User: How can a small protein grip a site that mixes an exposed strand edge, aromatic side chains and charged groups? The target is ribonucleoside-diphosphate reductase from Hyphomicrobiales, possibly just one domain, and the binder is an 82-residue minibinder.

Target: MSRERLPNCRPCETIDVVHGGIVYTAGIGRYDDGRIAEVFLNAAKSGTAVQAIAHDSAVLISFALQYGAPVEAMRAALARDADGAATGPVGALLDLLAEGDR

Starting binder: SLRSIARAVRRALRKYGFDKNPKVEAYIDDGNLRANITFTDGSRSRAFIMPPGNGDPDFADLLFKKGDESHVIRIPIREFYQ

Co-folded model of the target and the binder:
């Protein structure tokens, strides 16, 4: 199993993800065939644990995508609250990407 | 230093053809490394400089906007030390 990487300079789509009262800037990169290949996640109000967790989560999701993990499998594995909504910004981002709205 | 980071960002923008002479100012905003980019056409972008990631500790990622499109460039982290 080998990692399918992206080029050094590549286009990106950006969207804002609001979760838990925090605004995150999400970046989404795709392979030439349209499959999602990487995500970036940066908290608008940085500082600290929120920013570090968002960054590391995005890196790990990008790593998994580049090794072929299906978006739907990762999305299904993430926690939901009692209303069925994502409990964190990564789940919120993946929900948006699965719906095709950005 | 912030000057070295600004030079690295400027070099990357030139290398990939985004602008021949961009003005770049790097700064820290609430712990985030960012850059103000002013392109020669007068347009601006407030870029993010992501720490080394995606399993490649030797590079940082510059996320910036030009026009209506966003882009990512990998920058060798060693350039930030110059």
């Amino acid at each position: 199993m080998s990692r399918e990487r992206l080029p050094n300079c590549r286009p990106c789509e950006t969207i804002d993800v609001v979760h838990g009262g925090i605004v995150y800037t999400a970046g989404i990169g795709r392979y030439d065939d349209g499959r999602i290949a990487e995500v970036f996640l940066n908290a608008a109000k940085s500082g600290t644990a929120v920013q570090a967790i968002a960054h590391d989560s995005a890196v790990l999701i990008s790593f998994a995508l580049q090794y072929g993990a299906p978006v739907e499998a990762m999305r299904a594995a993430l926690a939901r609250d009692a209303d069925g909504a994502a409990t964190g910004p990564v789940g919120a981002l993946l929900d948006l990407l699965a719906e095709g709205d950005r | 230093s912030l000057r070295s980071i600004a030079r690295a960002v400027r070099r990357a923008l030139r290398k990939y053809g985004f602008d021949k002479n961009p003005k770049v100012e790097a700064y820290i905003d609430d712990g985030n490394l960012r850059a103000n980019i002013t392109f020669t056409d007068g347009s601006r972008s407030r870029a993010f400089i992501m720490p080394p990631g995606n399993g490649d500790p030797d590079f940082a990622d510059l996320l910036f906007k030009k026009g209506d499109e966003s882009h990512v460039i990998r920058i060798p982290i060693r350039e930030f030390y110059q």

Reply: It has to satisfy backbone hydrogen bonds, cover nonpolar surface and find partners for the charges. At the start, binder residues Ser70, Val72 and Arg74 pair with the target's backbone at Cys12, Arg10 and Asn8, while neighboring strands cover the target's Phe40. All structures and binding effects here are computed, and none has been tested experimentally.

User: If P51I were adopted, would it be worth keeping for binding?

Reply: Yes, predicted binding improves. The binder's Pro51, in its third strand, rests against target His55, which Ile51 only grazes. Elsewhere, binder Asp30 gains a hydrogen bond to the target's Gly47 backbone, and binder Asn54 settles against target Phe40 and Ser62. Removing proline's backbone constraint may let the surrounding residues seat better. P51I is carried forward.

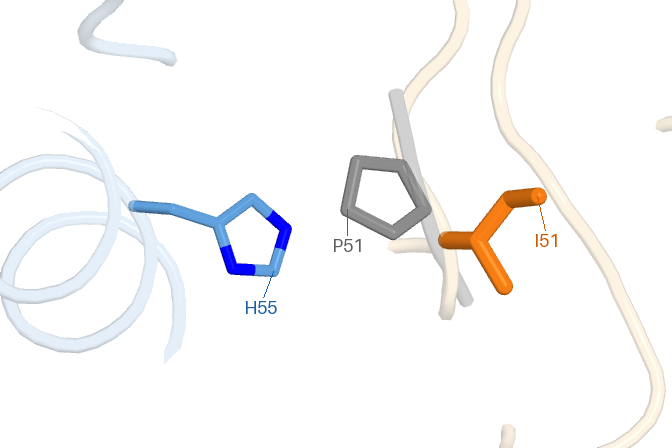
P51I beside target His55, with the old side chain gray, the new one orange and target residues blue. Dashes in these pictures mark polar contacts in a single prediction; a bond that most other predictions lack is treated as absent in the text.

User: Is V72H likely to be harmful to binding?

Reply: Yes, the predicted loss is large. In the binder's fifth strand, His72 keeps valine's backbone pairing and its contacts with target Arg10, Cys12 and Phe40. However, binder Asp30 and Pro52 lose hydrogen bonds to the target. A larger, polar ring probably fits this spot poorly and disturbs the wider interface. Val72 stays.

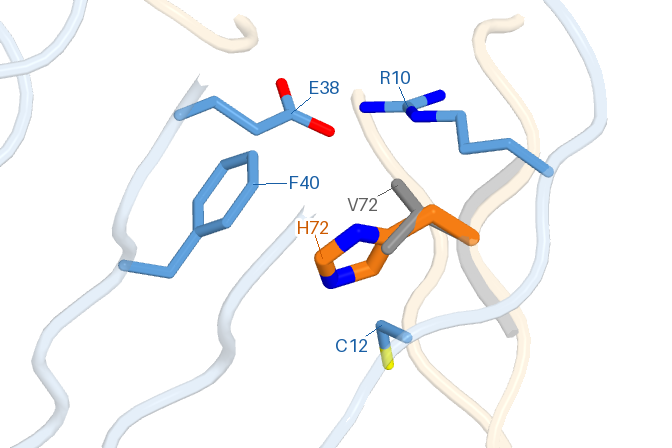
V72H with target Arg10, Cys12, Glu38 and Phe40.

User: Would M50Y/N54Q be a gain or a loss for binding?

Reply: A predicted gain. In the binder's third strand, Tyr50 keeps methionine's contacts with target Phe40 and His55 and adds a hydrogen bond to Asn42, a plausible match for a ring with a polar tip. The binder's loop residue Gln54 retains asparagine's hydrogen bonds to target Glu38 and Ser62 and also reaches the Val39 backbone. Either mutation could be responsible, and both join the best design so far.

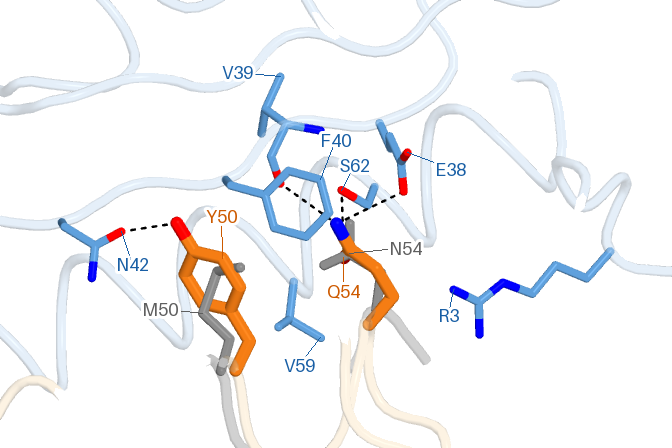
M50Y/N54Q with target Arg3, Glu38, Val39, Phe40, Asn42, Val59 and Ser62.

User: Would Y50W/D56R/S70R make the binder better?

Reply: Probably not; it looks worse in the predictions. Binder Trp50 reaches target Leu41, Ala58 and Val59 but gives up the hydrogen bond to Asn42. Binder Arg56 loses aspartate's salt bridge to target Arg5, while binder Arg70 gains a hydrogen bond to target Thr14. The lost polar contacts may outweigh the new ones, but blame cannot be assigned, and all three mutations are dropped.

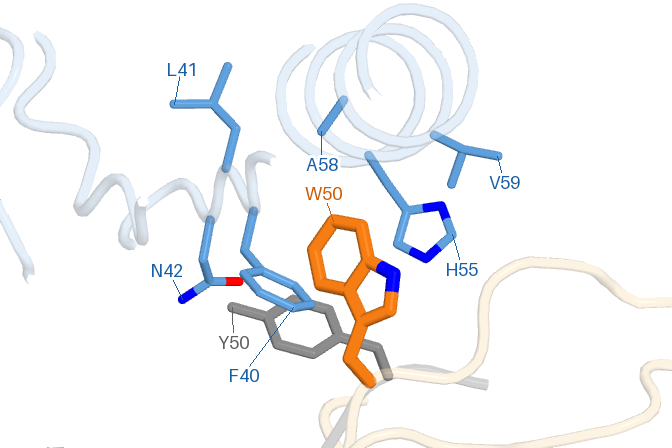
Y50W with target Phe40, Leu41, Asn42, His55, Ala58 and Val59.

User: Could H71F weaken the interaction?

Reply: Unlikely; predicted binding stays similar. In the binder's pairing strand, His71 just brushes target Arg10, Pro11 and Cys12, whereas Phe71 lies against Pro11. Aromatic rings often sit well on proline, but this contact seems to add little. The variant is not kept.

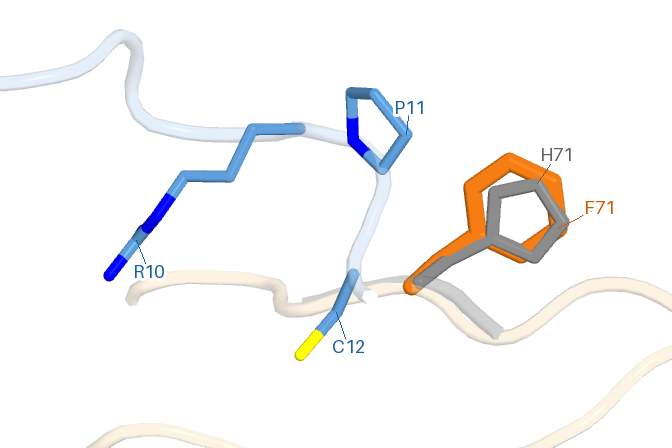
H71F with target Arg10, Pro11 and Cys12.

User: Relative to the best design so far, is the D56Y variant tighter or looser?

Reply: Neither; predicted affinity is about the same. This binder loop position trades its salt bridge with target Arg5 for a hydrogen bond and side-chain contact with target Arg3. One arginine partner may simply substitute for the other. Asp56 remains.

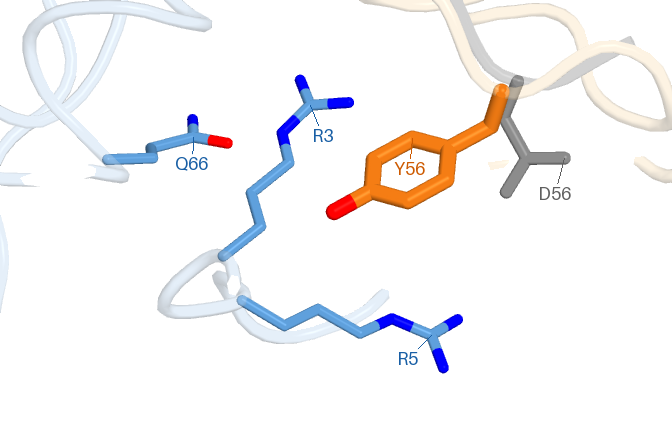
D56Y with target Arg3, Arg5 and Gln66.

User: Would Q54P be worth keeping?

Reply: No, predicted binding declines. Binder Pro54 preserves the backbone hydrogen bond to target Arg3 and touches Phe40 and Ser62. It cannot make glutamine's side-chain hydrogen bonds to target Glu38, Val39 and Ser62, which likely matters in such polar surroundings. Proline may also restrict the loop.

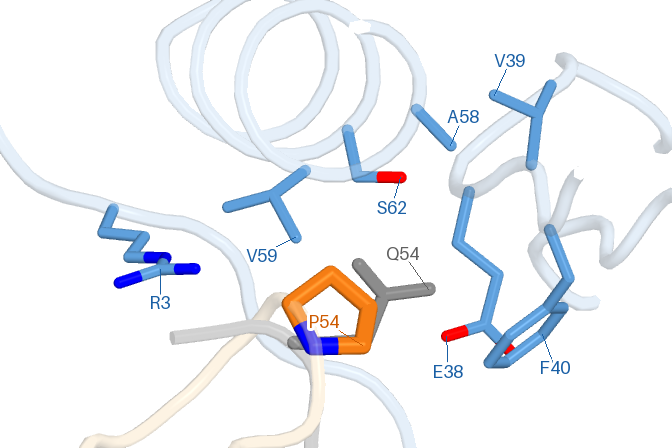
Q54P with target Arg3, Glu38, Val39, Phe40, Ala58, Val59 and Ser62.

User: Is S70G likely to be harmful?

Reply: No, it is predicted to be neutral. Binder Gly70 loses serine's side-chain contact with target Cys12 but keeps the backbone pairing, suggesting that serine's side chain contributes little. The best design so far is unchanged.

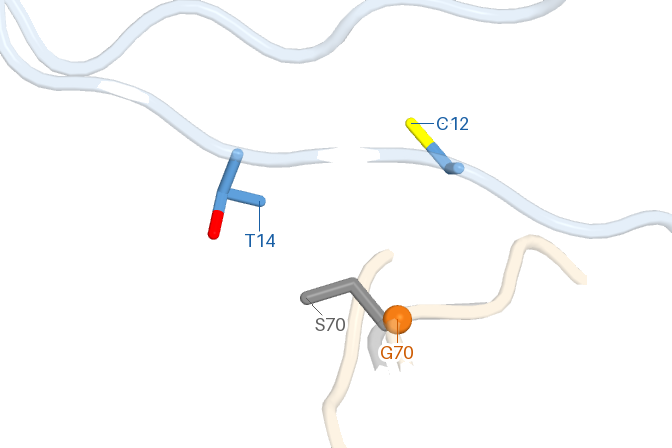
S70G with target Cys12 and Thr14.

User: Would N32M/H71F be a gain or a loss?

Reply: Neither one, by prediction. In the binder's second strand, Met32 still touches target Gln51 but loses asparagine's hydrogen bonds to Gln51 and Asn42. Binder Phe71 again meets target Pro11. Since H71F alone looks neutral, those hydrogen bonds appear dispensable here. The pair is not adopted.

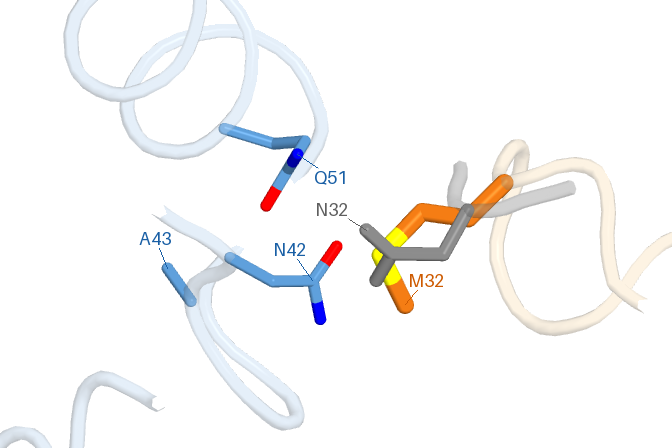
N32M with target Asn42, Ala43 and Gln51.

User: Would Y50V/L63V make the binder better?

Reply: Probably not; modeled binding is worse. Binder Val50 still touches target Phe40 but no longer reaches Asn42 or His55. In the binder's fourth strand, Val63 contacts target Phe40 in place of leucine's partners, Cys12 and Thr14. Shorter side chains probably leave the surface less well covered, though their separate effects are unknown. Both are discarded.

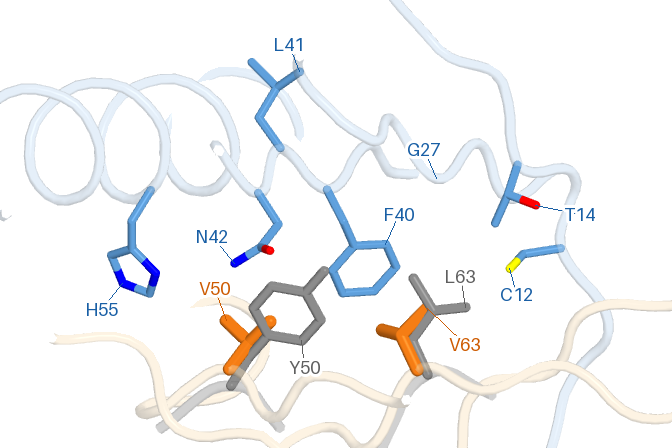
Y50V/L63V with target Cys12, Thr14, Gly27, Phe40, Leu41, Asn42 and His55.

User: Could V72I weaken the interaction?

Reply: Yes, it is predicted to. Binder Ile72 keeps the backbone pairing and the same target neighbors, Arg10, Cys12 and Phe40, while binder Gln54 loses its hydrogen bond to target Glu38. The local contacts do not explain the decline, but together with V72H it suggests little room for anything larger than valine. Val72 is retained.

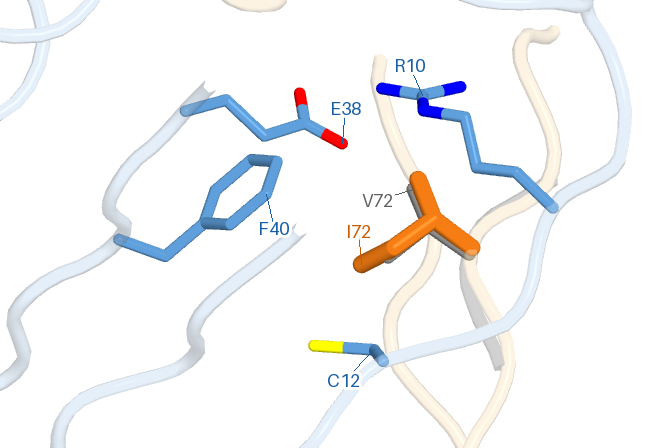
V72I with target Arg10, Cys12, Glu38 and Phe40.

User: Is D61S/I73V tighter or looser than the best design so far?

Reply: Looser, according to the predictions. In the binder's fourth strand, Ser61 still touches target Phe40 but loses aspartate's salt bridge to Arg10, along with an unfavorable approach to Glu38. Binder Val73 keeps isoleucine's contact with target Cys9. The missing salt bridge is a plausible cause, although I73V may contribute. Neither mutation is kept.

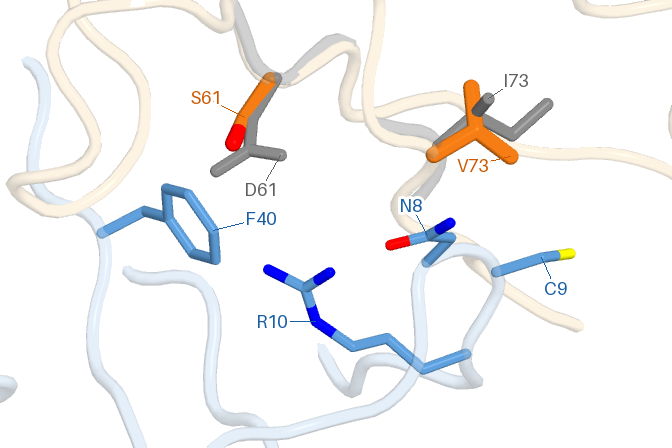
D61S/I73V with target Asn8, Cys9, Arg10 and Phe40.

User: If Q54D were adopted, would it be worth keeping?

Reply: Not especially; predicted binding barely changes. Binder Asp54 loses glutamine's side-chain hydrogen bonds and sits near target Glu38, a like charge. Meanwhile, binder Pro52 and Gly55 gain backbone hydrogen bonds to target His55 and Arg3, respectively, which may compensate. Gln54 stays.

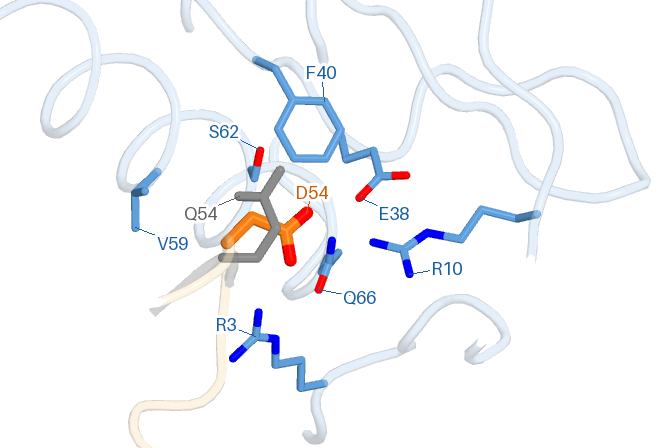
Q54D with target Arg3, Arg10, Glu38, Phe40, Val59, Ser62 and Gln66.

User: Is Q54D/H71W likely to be harmful?

Reply: No, the predicted effect is neutral. Binder Asp54 is still near target Glu38, but here forms a salt bridge with Arg3 and a hydrogen bond to Gln66. Binder Trp71 lies against target Arg10 and Pro11, closer than histidine does. These contacts bring no apparent advantage over Q54D alone, and the pair is set aside.

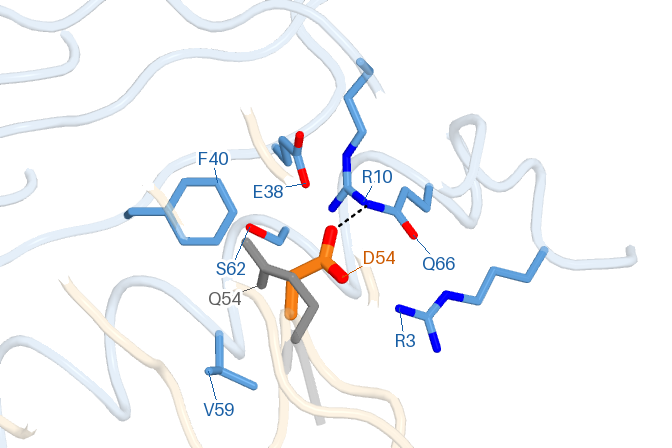
Q54D with target Arg3, Arg10, Glu38, Phe40, Val59, Ser62 and Gln66.

User: Would Q54I/K65Q be a gain or a loss?

Reply: A predicted loss. Binder Ile54 nestles against target Phe40, Val59 and Ser62 but has no side-chain hydrogen bonds. Binder position 65, in the fourth strand, makes no lasting target contact as lysine or glutamine. K65Q is not isolated, but the resemblance to Q54P suggests that position 54 prefers a polar side chain. Neither is carried forward.

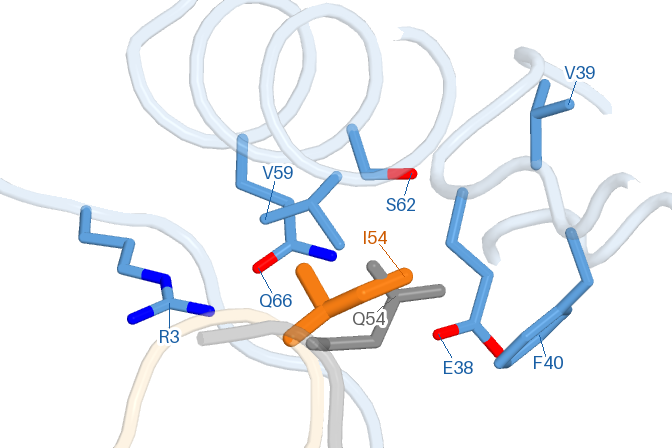
Q54I with target Arg3, Glu38, Val39, Phe40, Val59, Ser62 and Gln66.

User: Would P52R/S70F/H71F make the binder better?

Reply: Probably, yes; predicted binding improves. Binder Phe70 keeps the backbone pairing with target Cys12 and extends serine's coverage to Thr14. The binder's loop residue Arg52 only skims target His55 and Val59, and binder Phe71 remains as peripheral as histidine. Elsewhere, binder Ile51 gains a backbone hydrogen bond to target His55, and binder Gln54 bonds to target Gln66. Broader coverage or a freer loop could explain the gain, but the credit cannot be divided. All three enter the best design so far.

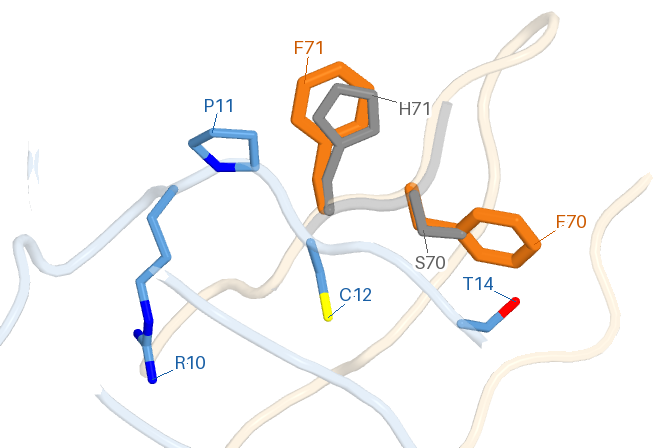
S70F/H71F with target Arg10, Pro11, Cys12 and Thr14.

User: Could F48R/D61N weaken the interaction?

Reply: Yes, it likely does in the predictions. In the binder's third strand, Arg48 touches target Asn42, as phenylalanine does. Binder Asn61 replaces the salt bridge to target Arg10 with a hydrogen bond, and binder Arg74 now sits near that same positive residue. As with D61S/I73V, losing the negative charge may be costly, though F48R could share the blame. Both are dropped.

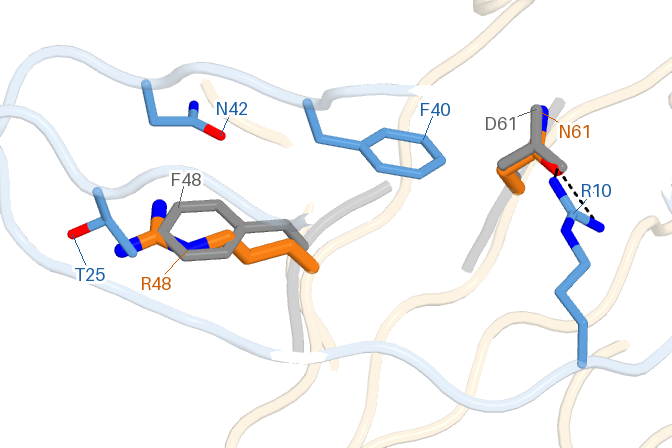
F48R/D61N with target Arg10, Thr25, Phe40 and Asn42.

User: Which design is best overall?

Reply: The one carrying M50Y/P51I/P52R/N54Q/S70F/H71F. It is predicted to bind far better than the starting design, with a confidently modeled interface.

Final binder: SLRSIARAVRRALRKYGFDKNPKVEAYIDDGNLRANITFTDGSRSRAFIYIRGQGDPDFADLLFKKGDEFFVIRIPIREFYQ

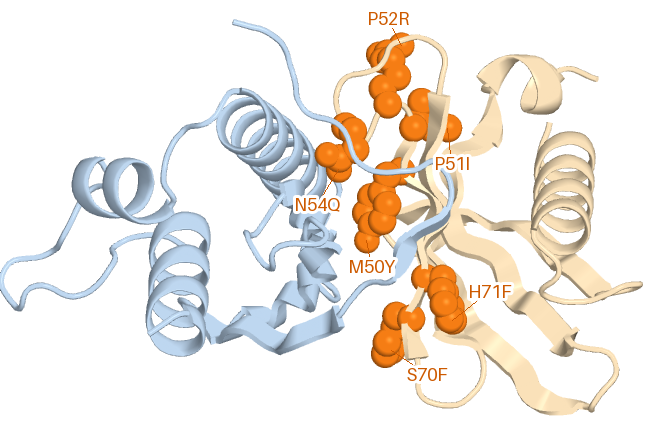
The whole final complex, with the target pale blue, the binder pale orange and side chains that differ from the start as orange spheres.

User: What does this target want from a binder?

Reply: The predictions favor a strand whose positions 70, 72 and 74 pair with the target's Cys12, Arg10 and Asn8 backbone, with a compact valine at binder position 72. Around target Phe40, they favor binder Tyr50 reaching to Asn42, a polar residue such as Gln54 near Glu38 and Ser62, and Asp61 opposite Arg10. Binder position 51 does better with isoleucine than proline, and the best design covers target Cys12 and Thr14 with Phe70. Binder positions 32, 56 and 71 appear more tolerant.

The predictions argue against enlarging binder Val72 or putting proline at position 54. With less certainty, because these mutations come in combinations, they also disfavor isoleucine at 54, removing the charge at 61, shortening Leu63, and replacing Tyr50 with valine or tryptophan.